The starting design is a nanobody whose three binding loops, CDR1 to CDR3, rest against a largely helical face of its target, a putative phage tail assembly chaperone from Vibrionaceae. Every structure and outcome here comes from computer prediction, not from experiment.

Target sequence: METNKNEIVTKAETLSALELVKSMQGAQVAIVPISMRGHKIHDGMKFHVSLADYNKFLNSQQTGKISPTAAGKEFLMHTVDPEDAQLLEEILKVVGTIDTILPEVTNQISPNMQEALD

Starting nanobody: QVQLQESGGGLVQAGGSLRLSCAASGSVYWIFNADWDRQAPGKQRELVATINHRDSTKYADSVKGRFTISRDNAKNTVYLQMNSLKPEDTAVYYCNARVFDYDGDLYDYWGQGTQVTVSS

Modelled complex:
């Protein structure tokens, strides 16, 4: 939305669009609180997602060698902070957890492009 | 369904180098983490080196600066580069790895070991 472009310019334009986009590059961190059946399991499980990690996840599904579910499990386990890896492995053995955790991670690393369109 | 096979052991003079390989075969999508252990005659098995899923490594004090663990998932292989070898490095070296298969299952596997002998 461009409605406050004059306000941004008068406060001091510190970043060009190019510089702003470049500042958004690099590994993103998703922080996912986990509760199951009324129990708090983790306050915020961390996932460190680089562009390469994300591209591996997408590209692996095009080969036909791995199912989407298996690729999703690998992506979550690959990107999880080492201190949370053991717990995540056990969480993923519970029916249905991947269906909640995977979209939450991908949503948090999303640049939310529709939010900015007019 | 996955097998680990160590290779690269042998007899070497003190001060020499060897590179051990641990090749995973079968339904291998990705090597998640791996360890090298060793066991000398009459001694307990000891952890030598680890590599986790984020490529962070740890080493036993006795091998720090001399040994390097690495992983090449394009070749489904874990390596142990052993430099400046000493007679006390003489042992059977074992590879252990957790491997993602193509079904998304994560299981532990062990190799049979490879002998390293360092002569004085």

Residues are numbered sequentially along each chain, not by an antibody scheme. In CDR1, Tyr29 hydrogen-bonds to target Ser60 and lies against Ile66 and Glu74, Trp30 covers target Lys56 and His78, and Phe32 meets target Met77. In CDR2, His53 and Arg54 sit by target His78 and Pro82, with Arg54 forming a salt bridge to target Asp53. In CDR3, Phe100 spans target Lys73, Glu74 and Met77, Tyr102 leans on target Lys65 and Ile66, and Arg98 and Leu106 meet target Glu89. Each mutant is built from and compared with the parent, the best design so far.

Q: Are isoleucine in place of Arg54 and glycine in place of Phe100 likely to make the binder stickier?

A: No, it is predicted to be less sticky. Isoleucine still touches target Pro82 but cannot replace arginine's salt bridge to Asp53 or its hydrogen bond to the His78 backbone. Glycine gives up all of the phenyl ring's packing. A new salt bridge from binder Asp105 to target Lys73 apparently does not compensate.

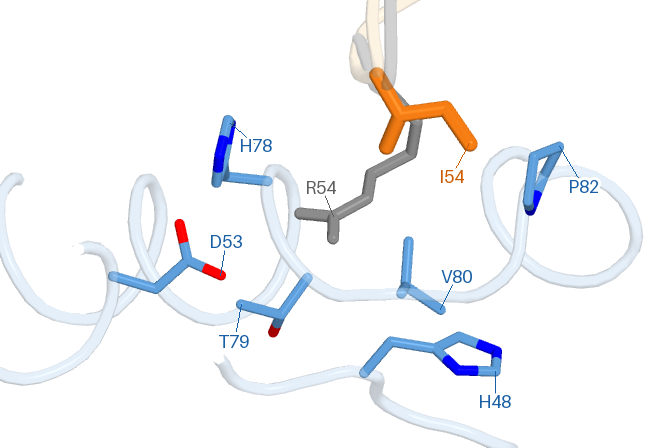
Isoleucine in place of Arg54 near target Asp53, His78 and Pro82, with the old side chain gray, the new one orange and target residues blue. Each close-up shows one of several predicted models, with close polar atoms joined by dashes; the text goes by what most predictions agree on, which may be fewer bonds.

Q: Is it correct that tyrosine in place of His53, with proline in place of Asp103, is predicted to outperform the parent?

A: No, it is predicted to underperform badly. The parent's His53 fits against target His78 and Pro82 and hydrogen-bonds to the Val80 backbone, while binder Asp103 only grazes target Ala70. The mutant cannot be placed reliably, so crowding by tyrosine or loop strain from proline remains conjecture.

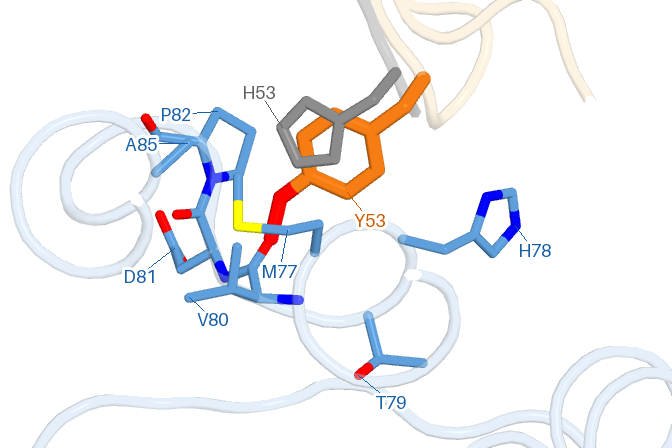
Tyrosine in place of His53, beside target His78, Val80 and Pro82.

Q: Do leucine in place of Phe32 and proline in place of Leu106 give a stronger predicted binder?

A: No, the prediction is much weaker. The original side chains rest on target Met77 and Glu89 respectively, and no dependable arrangement emerges for the mutant. Leucine may cover the methionine less well than a flat ring, or proline may distort CDR3.

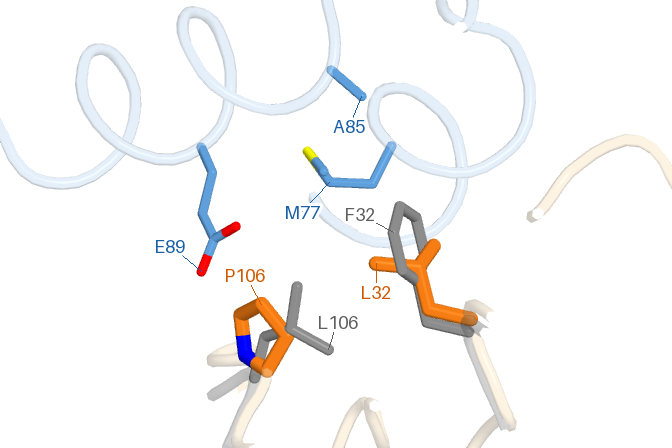
Leucine in place of Phe32 and proline in place of Leu106, with target Met77, Ala85 and Glu89.

Q: With glutamine in place of Arg54 and phenylalanine in place of Leu106, does the binder gain or lose predicted affinity?

A: It loses predicted affinity. Glutamine hydrogen-bonds to the target backbone at His78 and Val80 but has no charge to pair with Asp53. Phenylalanine reaches beyond target Glu89 to Lys73 and Met77, while binder Phe100 leaves Met77 and binder Tyr29 leaves target Ser60. The added contacts seem to come at the expense of existing ones.

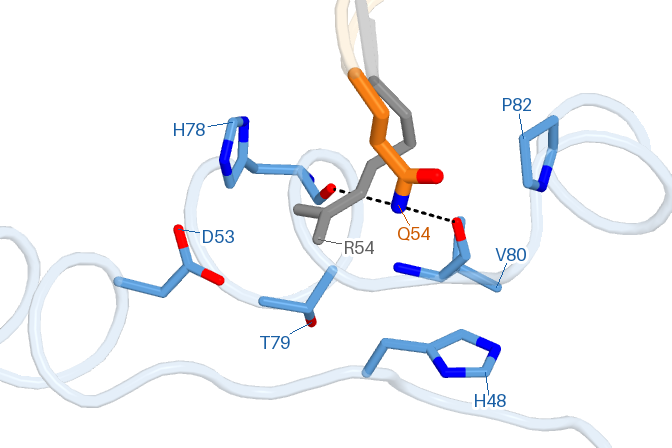
Glutamine in place of Arg54, near target Asp53, His78 and Val80.

Q: True or false: lysine in place of Phe100, with phenylalanine in place of Tyr102, is expected to outperform the parent.

A: False, it is expected to fall far short. The parent's two rings cover target Lys65, Ile66, Lys73, Glu74 and Met77. Lysine could bring unwelcome positive charge near target Lys73, and phenylalanine drops a hydroxyl, but the mutant's placement is too uncertain to show what matters.

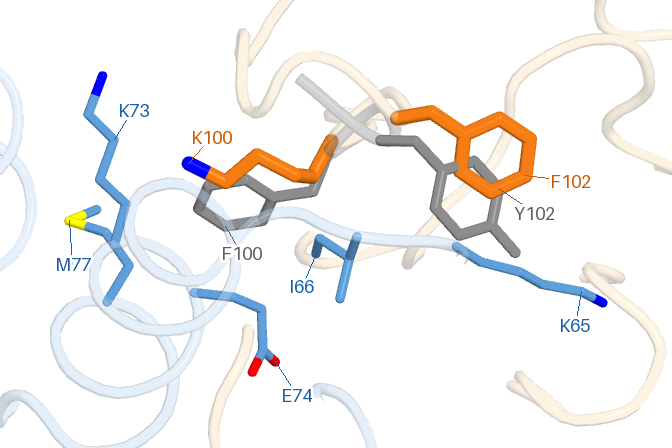
Lysine in place of Phe100 and phenylalanine in place of Tyr102, laid onto the parent's pose by target Lys65, Ile66, Lys73 and Met77.

Q: Do serines in place of Asn52 and Leu106 improve modelled binding, or are they a liability?

A: Together they are a large liability in the model. Binder position 52 loses only a glancing touch on target Pro82, and Ser106 swaps packing against target Glu89 for a hydrogen bond. These small changes hardly explain the drop, though elsewhere binder Tyr29 and Phe100 let go of target Ser60 and Glu74 respectively.

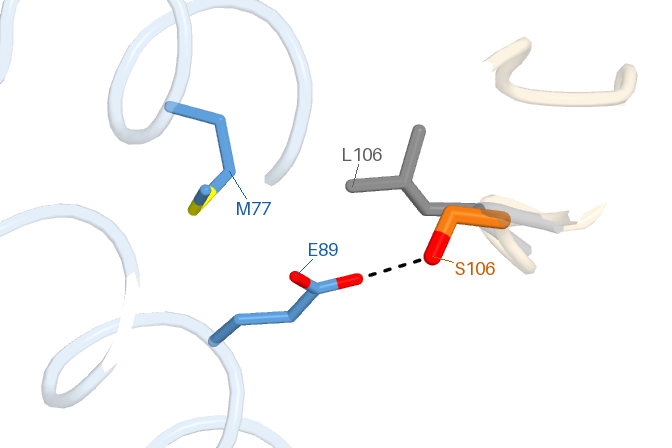
Serine in place of Leu106, with target Met77 and Glu89.

Q: Are isoleucine in place of His53 and leucine in place of Phe100 likely to make the binder stickier?

A: No, it is predicted to be far less sticky. No trustworthy complex emerges. Isoleucine's side chain cannot supply histidine's hydrogen bond to target Val80, and leucine offers less surface for target Lys73, Glu74 and Met77, so either could contribute.

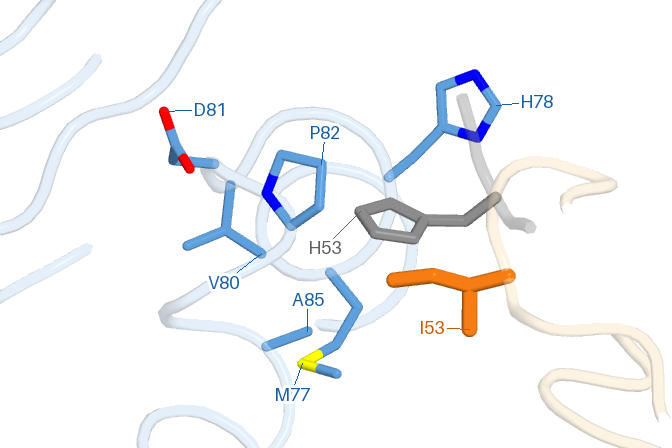
Isoleucine in place of His53, beside target His78, Val80 and Pro82.

Q: Is it correct that methionine in place of Trp30, with tyrosine in place of His53, is predicted to beat the parent?

A: No, its computed performance is much poorer. Both original rings touch target His78, and their replacements cannot be located with confidence. Tyrosine at binder position 53 has now fared badly with two different partners, which casts suspicion on it without isolating it.

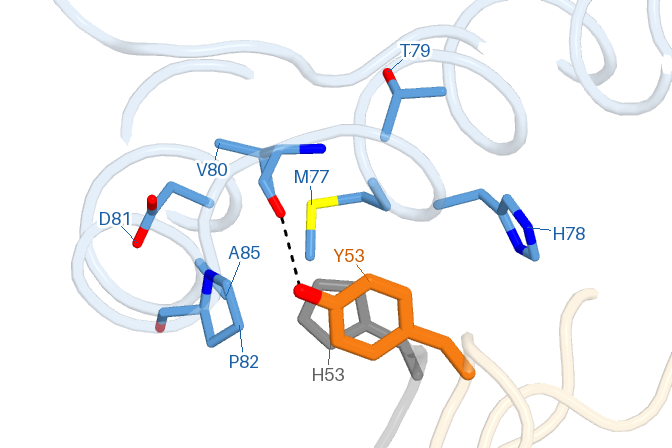
Tyrosine in place of His53, along the target stretch from Met77 to Pro82.

Q: Do asparagine in place of Arg54 and methionine in place of Tyr102 give a stronger predicted binder?

A: No, predicted binding is far weaker. Short, neutral asparagine keeps none of arginine's contacts with target Asp53, His78 and Pro82, and neighboring binder His53 loses its bond to target Val80. Methionine holds target Ile66 but not Lys65. Both loops appear to loosen.

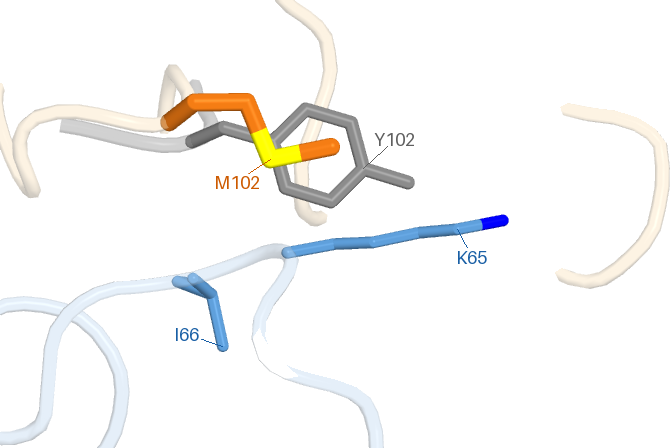
Methionine in place of Tyr102, next to target Lys65 and Ile66.

Q: With asparagine in place of His53 and serine in place of Gly104, is predicted affinity gained or lost?

A: Predicted affinity falls. Asparagine hydrogen-bonds to the target backbone at Met77, His78 and Val80 but lacks the ring's packing on His78 and Pro82. Serine settles against target Ala70, while binder Tyr102 leaves target Ile66. Extra hydrogen bonds may bring little when the same groups could bond to water instead.

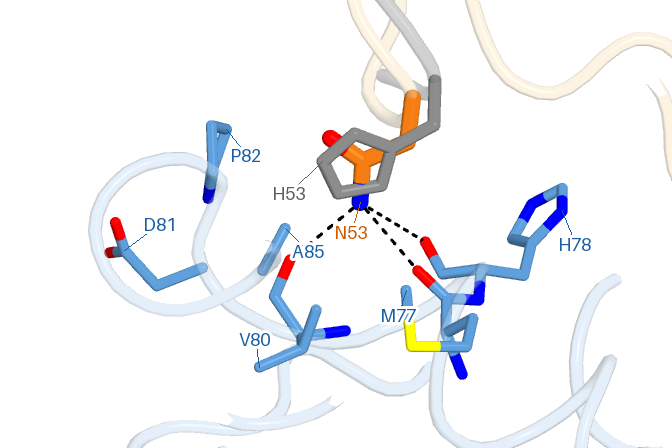
Asparagine in place of His53, with target Met77, His78, Val80 and Pro82.

Q: True or false: glutamine in place of Trp30, with methionine in place of Gly104, is expected to outperform the parent.

A: False, it is expected to underperform. Where tryptophan covers target Lys56 and His78, glutamine merely brushes Lys56 and Glu74. Methionine adds packing on target Ala70, Lys73 and Glu74, but binder Phe100 loses Glu74, and binder Tyr29 moves its hydrogen bond from target Ser60 to Glu74. The new bulk may displace its neighbors.

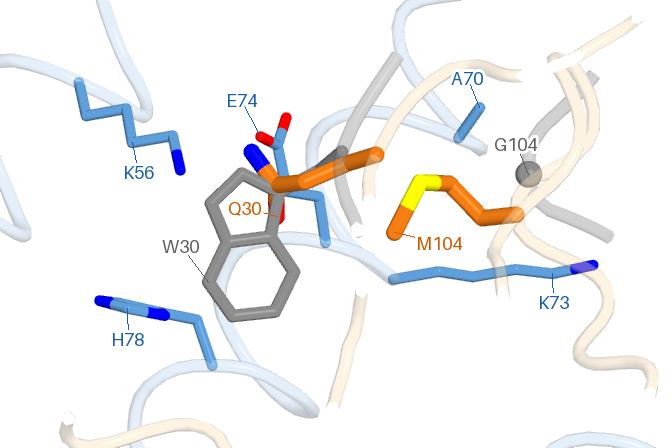
Glutamine in place of Trp30 and methionine in place of Gly104, with target Lys56, Ala70, Lys73 and Glu74.

Q: Do asparagine in place of Tyr29 and glutamine in place of Trp30 help or hinder modelled binding?

A: They hinder it in the model. Asparagine hydrogen-bonds to target Glu74 and glutamine to target Lys56, but the rings' packing on target Ser60, Ile66 and His78 disappears, along with the Ser60 hydrogen bond. Small amides are probably poor cover for a patch that includes a hydrophobic isoleucine.

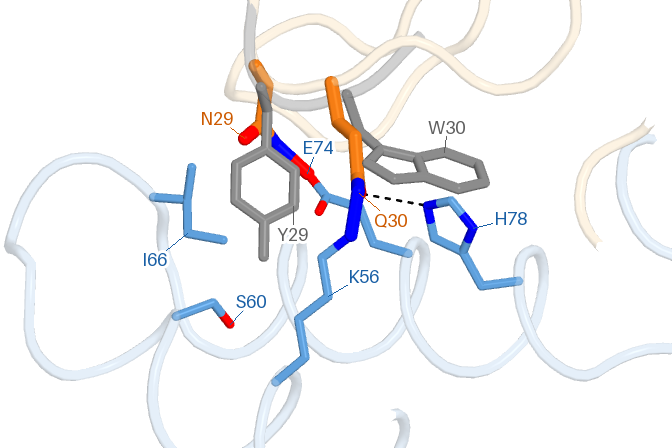
Asparagine in place of Tyr29 and glutamine in place of Trp30, near target Lys56, Ser60, Ile66 and Glu74.

Q: Are aspartate in place of Tyr29 and proline in place of Phe32 likely to make the binder stickier?

A: No, it is predicted to be much less sticky. Aspartate trades tyrosine's contacts for a negative charge close to target Glu74, which probably repels it. Proline abandons target Met77, as does binder Phe100, and binder Tyr102 slips off target Ile66.

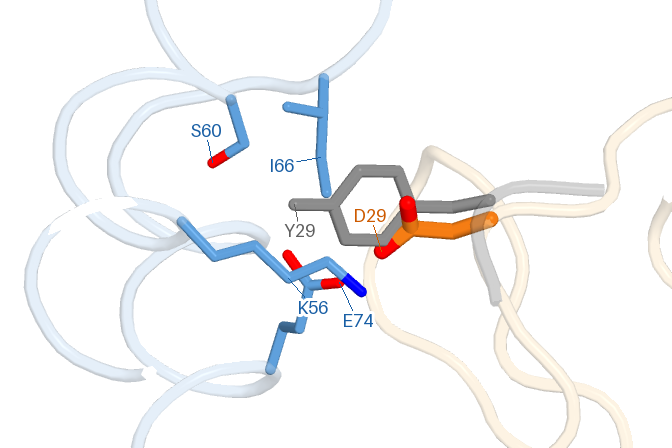
Aspartate in place of Tyr29, among target Lys56, Ser60, Ile66 and Glu74.

Q: Is it correct that alanine in place of Trp30, with glycine in place of Leu106, is predicted to outperform the parent?

A: Correct, it is predicted to do better, and both substitutions pass into the new parent. Alanine rests on target Glu74 instead of Lys56 and His78, glycine scarcely reaches target Glu89, and binder Phe32 gains target Ala85. Removing bulk may let the loops seat more comfortably, although the contacts explain little and neither substitution can take sole credit.

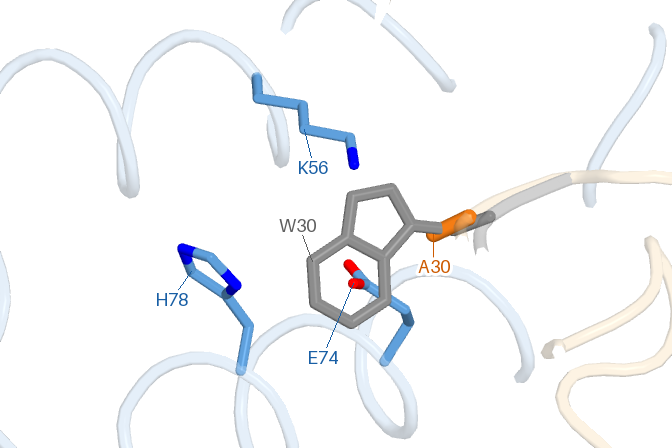
Alanine in place of Trp30, with target Lys56, Glu74 and His78.

Q: Do lysine in place of Arg98 and serine in place of Gly106 give a stronger predicted binder?

A: Yes, predicted binding is stronger, and this mutant becomes the parent. Lysine preserves the salt bridge to target Glu89 and serine adds a hydrogen bond to it, a pairing that plausibly suits a carboxylate. Binder Arg54 gains a bond to the target His48 backbone, while binder Phe32 leaves target Ala85. Ser106 also appears in an earlier, much poorer mutant, so its value may depend on the accompanying residues.

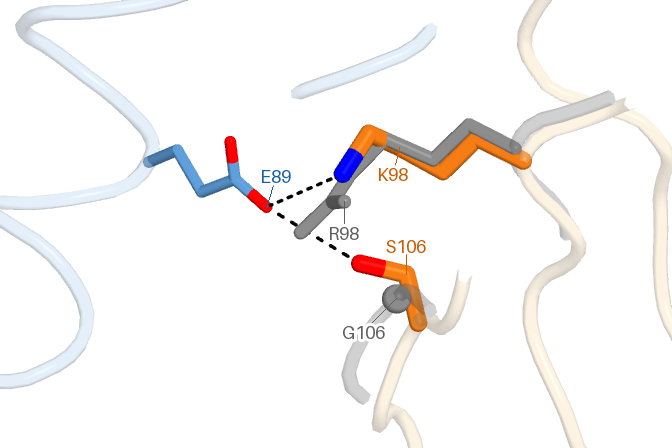
Lysine in place of Arg98 and serine in place of Gly106, beside target Glu89.

Q: With alanine in place of His53 and arginine in place of Ser106, does the binder gain or lose predicted affinity?

A: It loses a great deal of predicted affinity. Alanine only skims target His78 and gives up Val80 and Pro82. Arginine forms a salt bridge to target Glu89, but binder Lys98 loses its own, so one charge pair seems merely to replace another. Binder Arg54 also loses its bond to target His48.

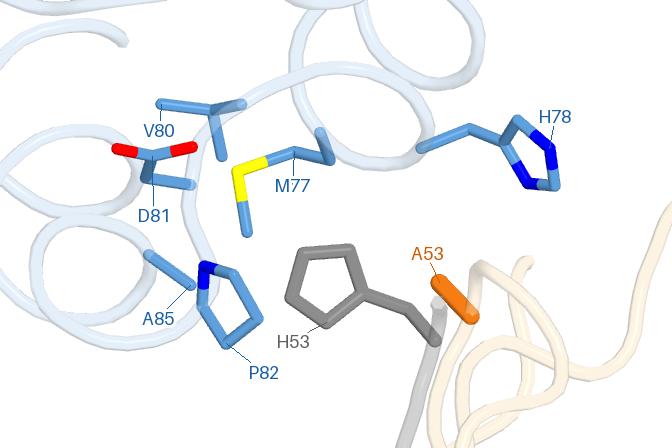
Alanine in place of His53, near target His78, Val80 and Pro82.

Q: True or false: glycine in place of Ala30, with arginine in place of Gly104, is expected to outperform the parent.

A: False, it is expected to do far worse. Glycine loses alanine's contact with target Glu74, and arginine only grazes target Ala70. Binder Phe100 and Asp105 actually gain contacts with target Lys73, so contacts alone do not account for the decline. Altered loop flexibility may contribute.

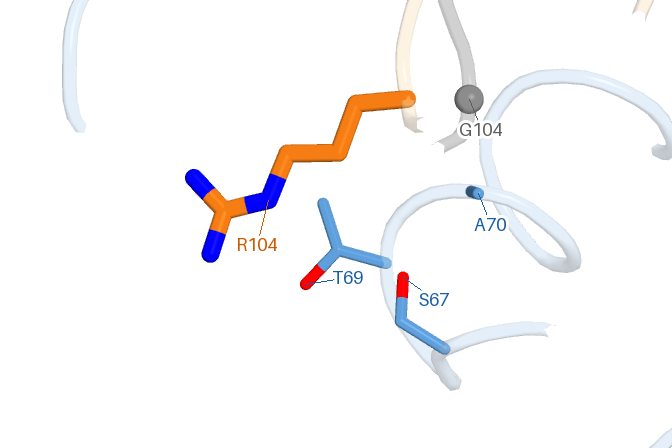
Arginine in place of Gly104, by target Ser67, Thr69 and Ala70.

The best design overall carries alanine in place of Trp30, lysine in place of Arg98 and serine in place of Leu106. It is predicted to bind far better than the starting nanobody, with moderate confidence in the modelled interface.

Final nanobody: QVQLQESGGGLVQAGGSLRLSCAASGSVYAIFNADWDRQAPGKQRELVATINHRDSTKYADSVKGRFTISRDNAKNTVYLQMNSLKPEDTAVYYCNAKVFDYDGDSYDYWGQGTQVTVSS

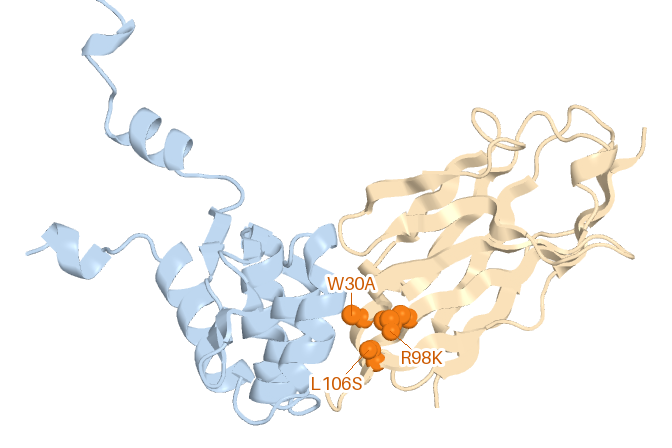
The whole final complex, with the target pale blue, the binder pale orange and the side chains that differ from the start as orange spheres.

The predictions favor a binder that keeps aromatic rings on the target's hydrophobic spots: Tyr29 and Tyr102 around target Ile66, and Phe32 and Phe100 around target Met77. In CDR2 they favor His53, which combines ring packing with a backbone hydrogen bond, and Arg54, whose length and charge reach target Asp53. Every mutant altering one of these positions fares worse, though paired substitutions leave individual contributions uncertain.

They also favor a small alanine at binder position 30, and a positive Lys98 with a small, polar Ser106 facing target Glu89. They disfavor mutants that put negative charge beside target Glu74, introduce proline into the loops, enlarge binder Gly104, or trade the favored rings for extra hydrogen bonds.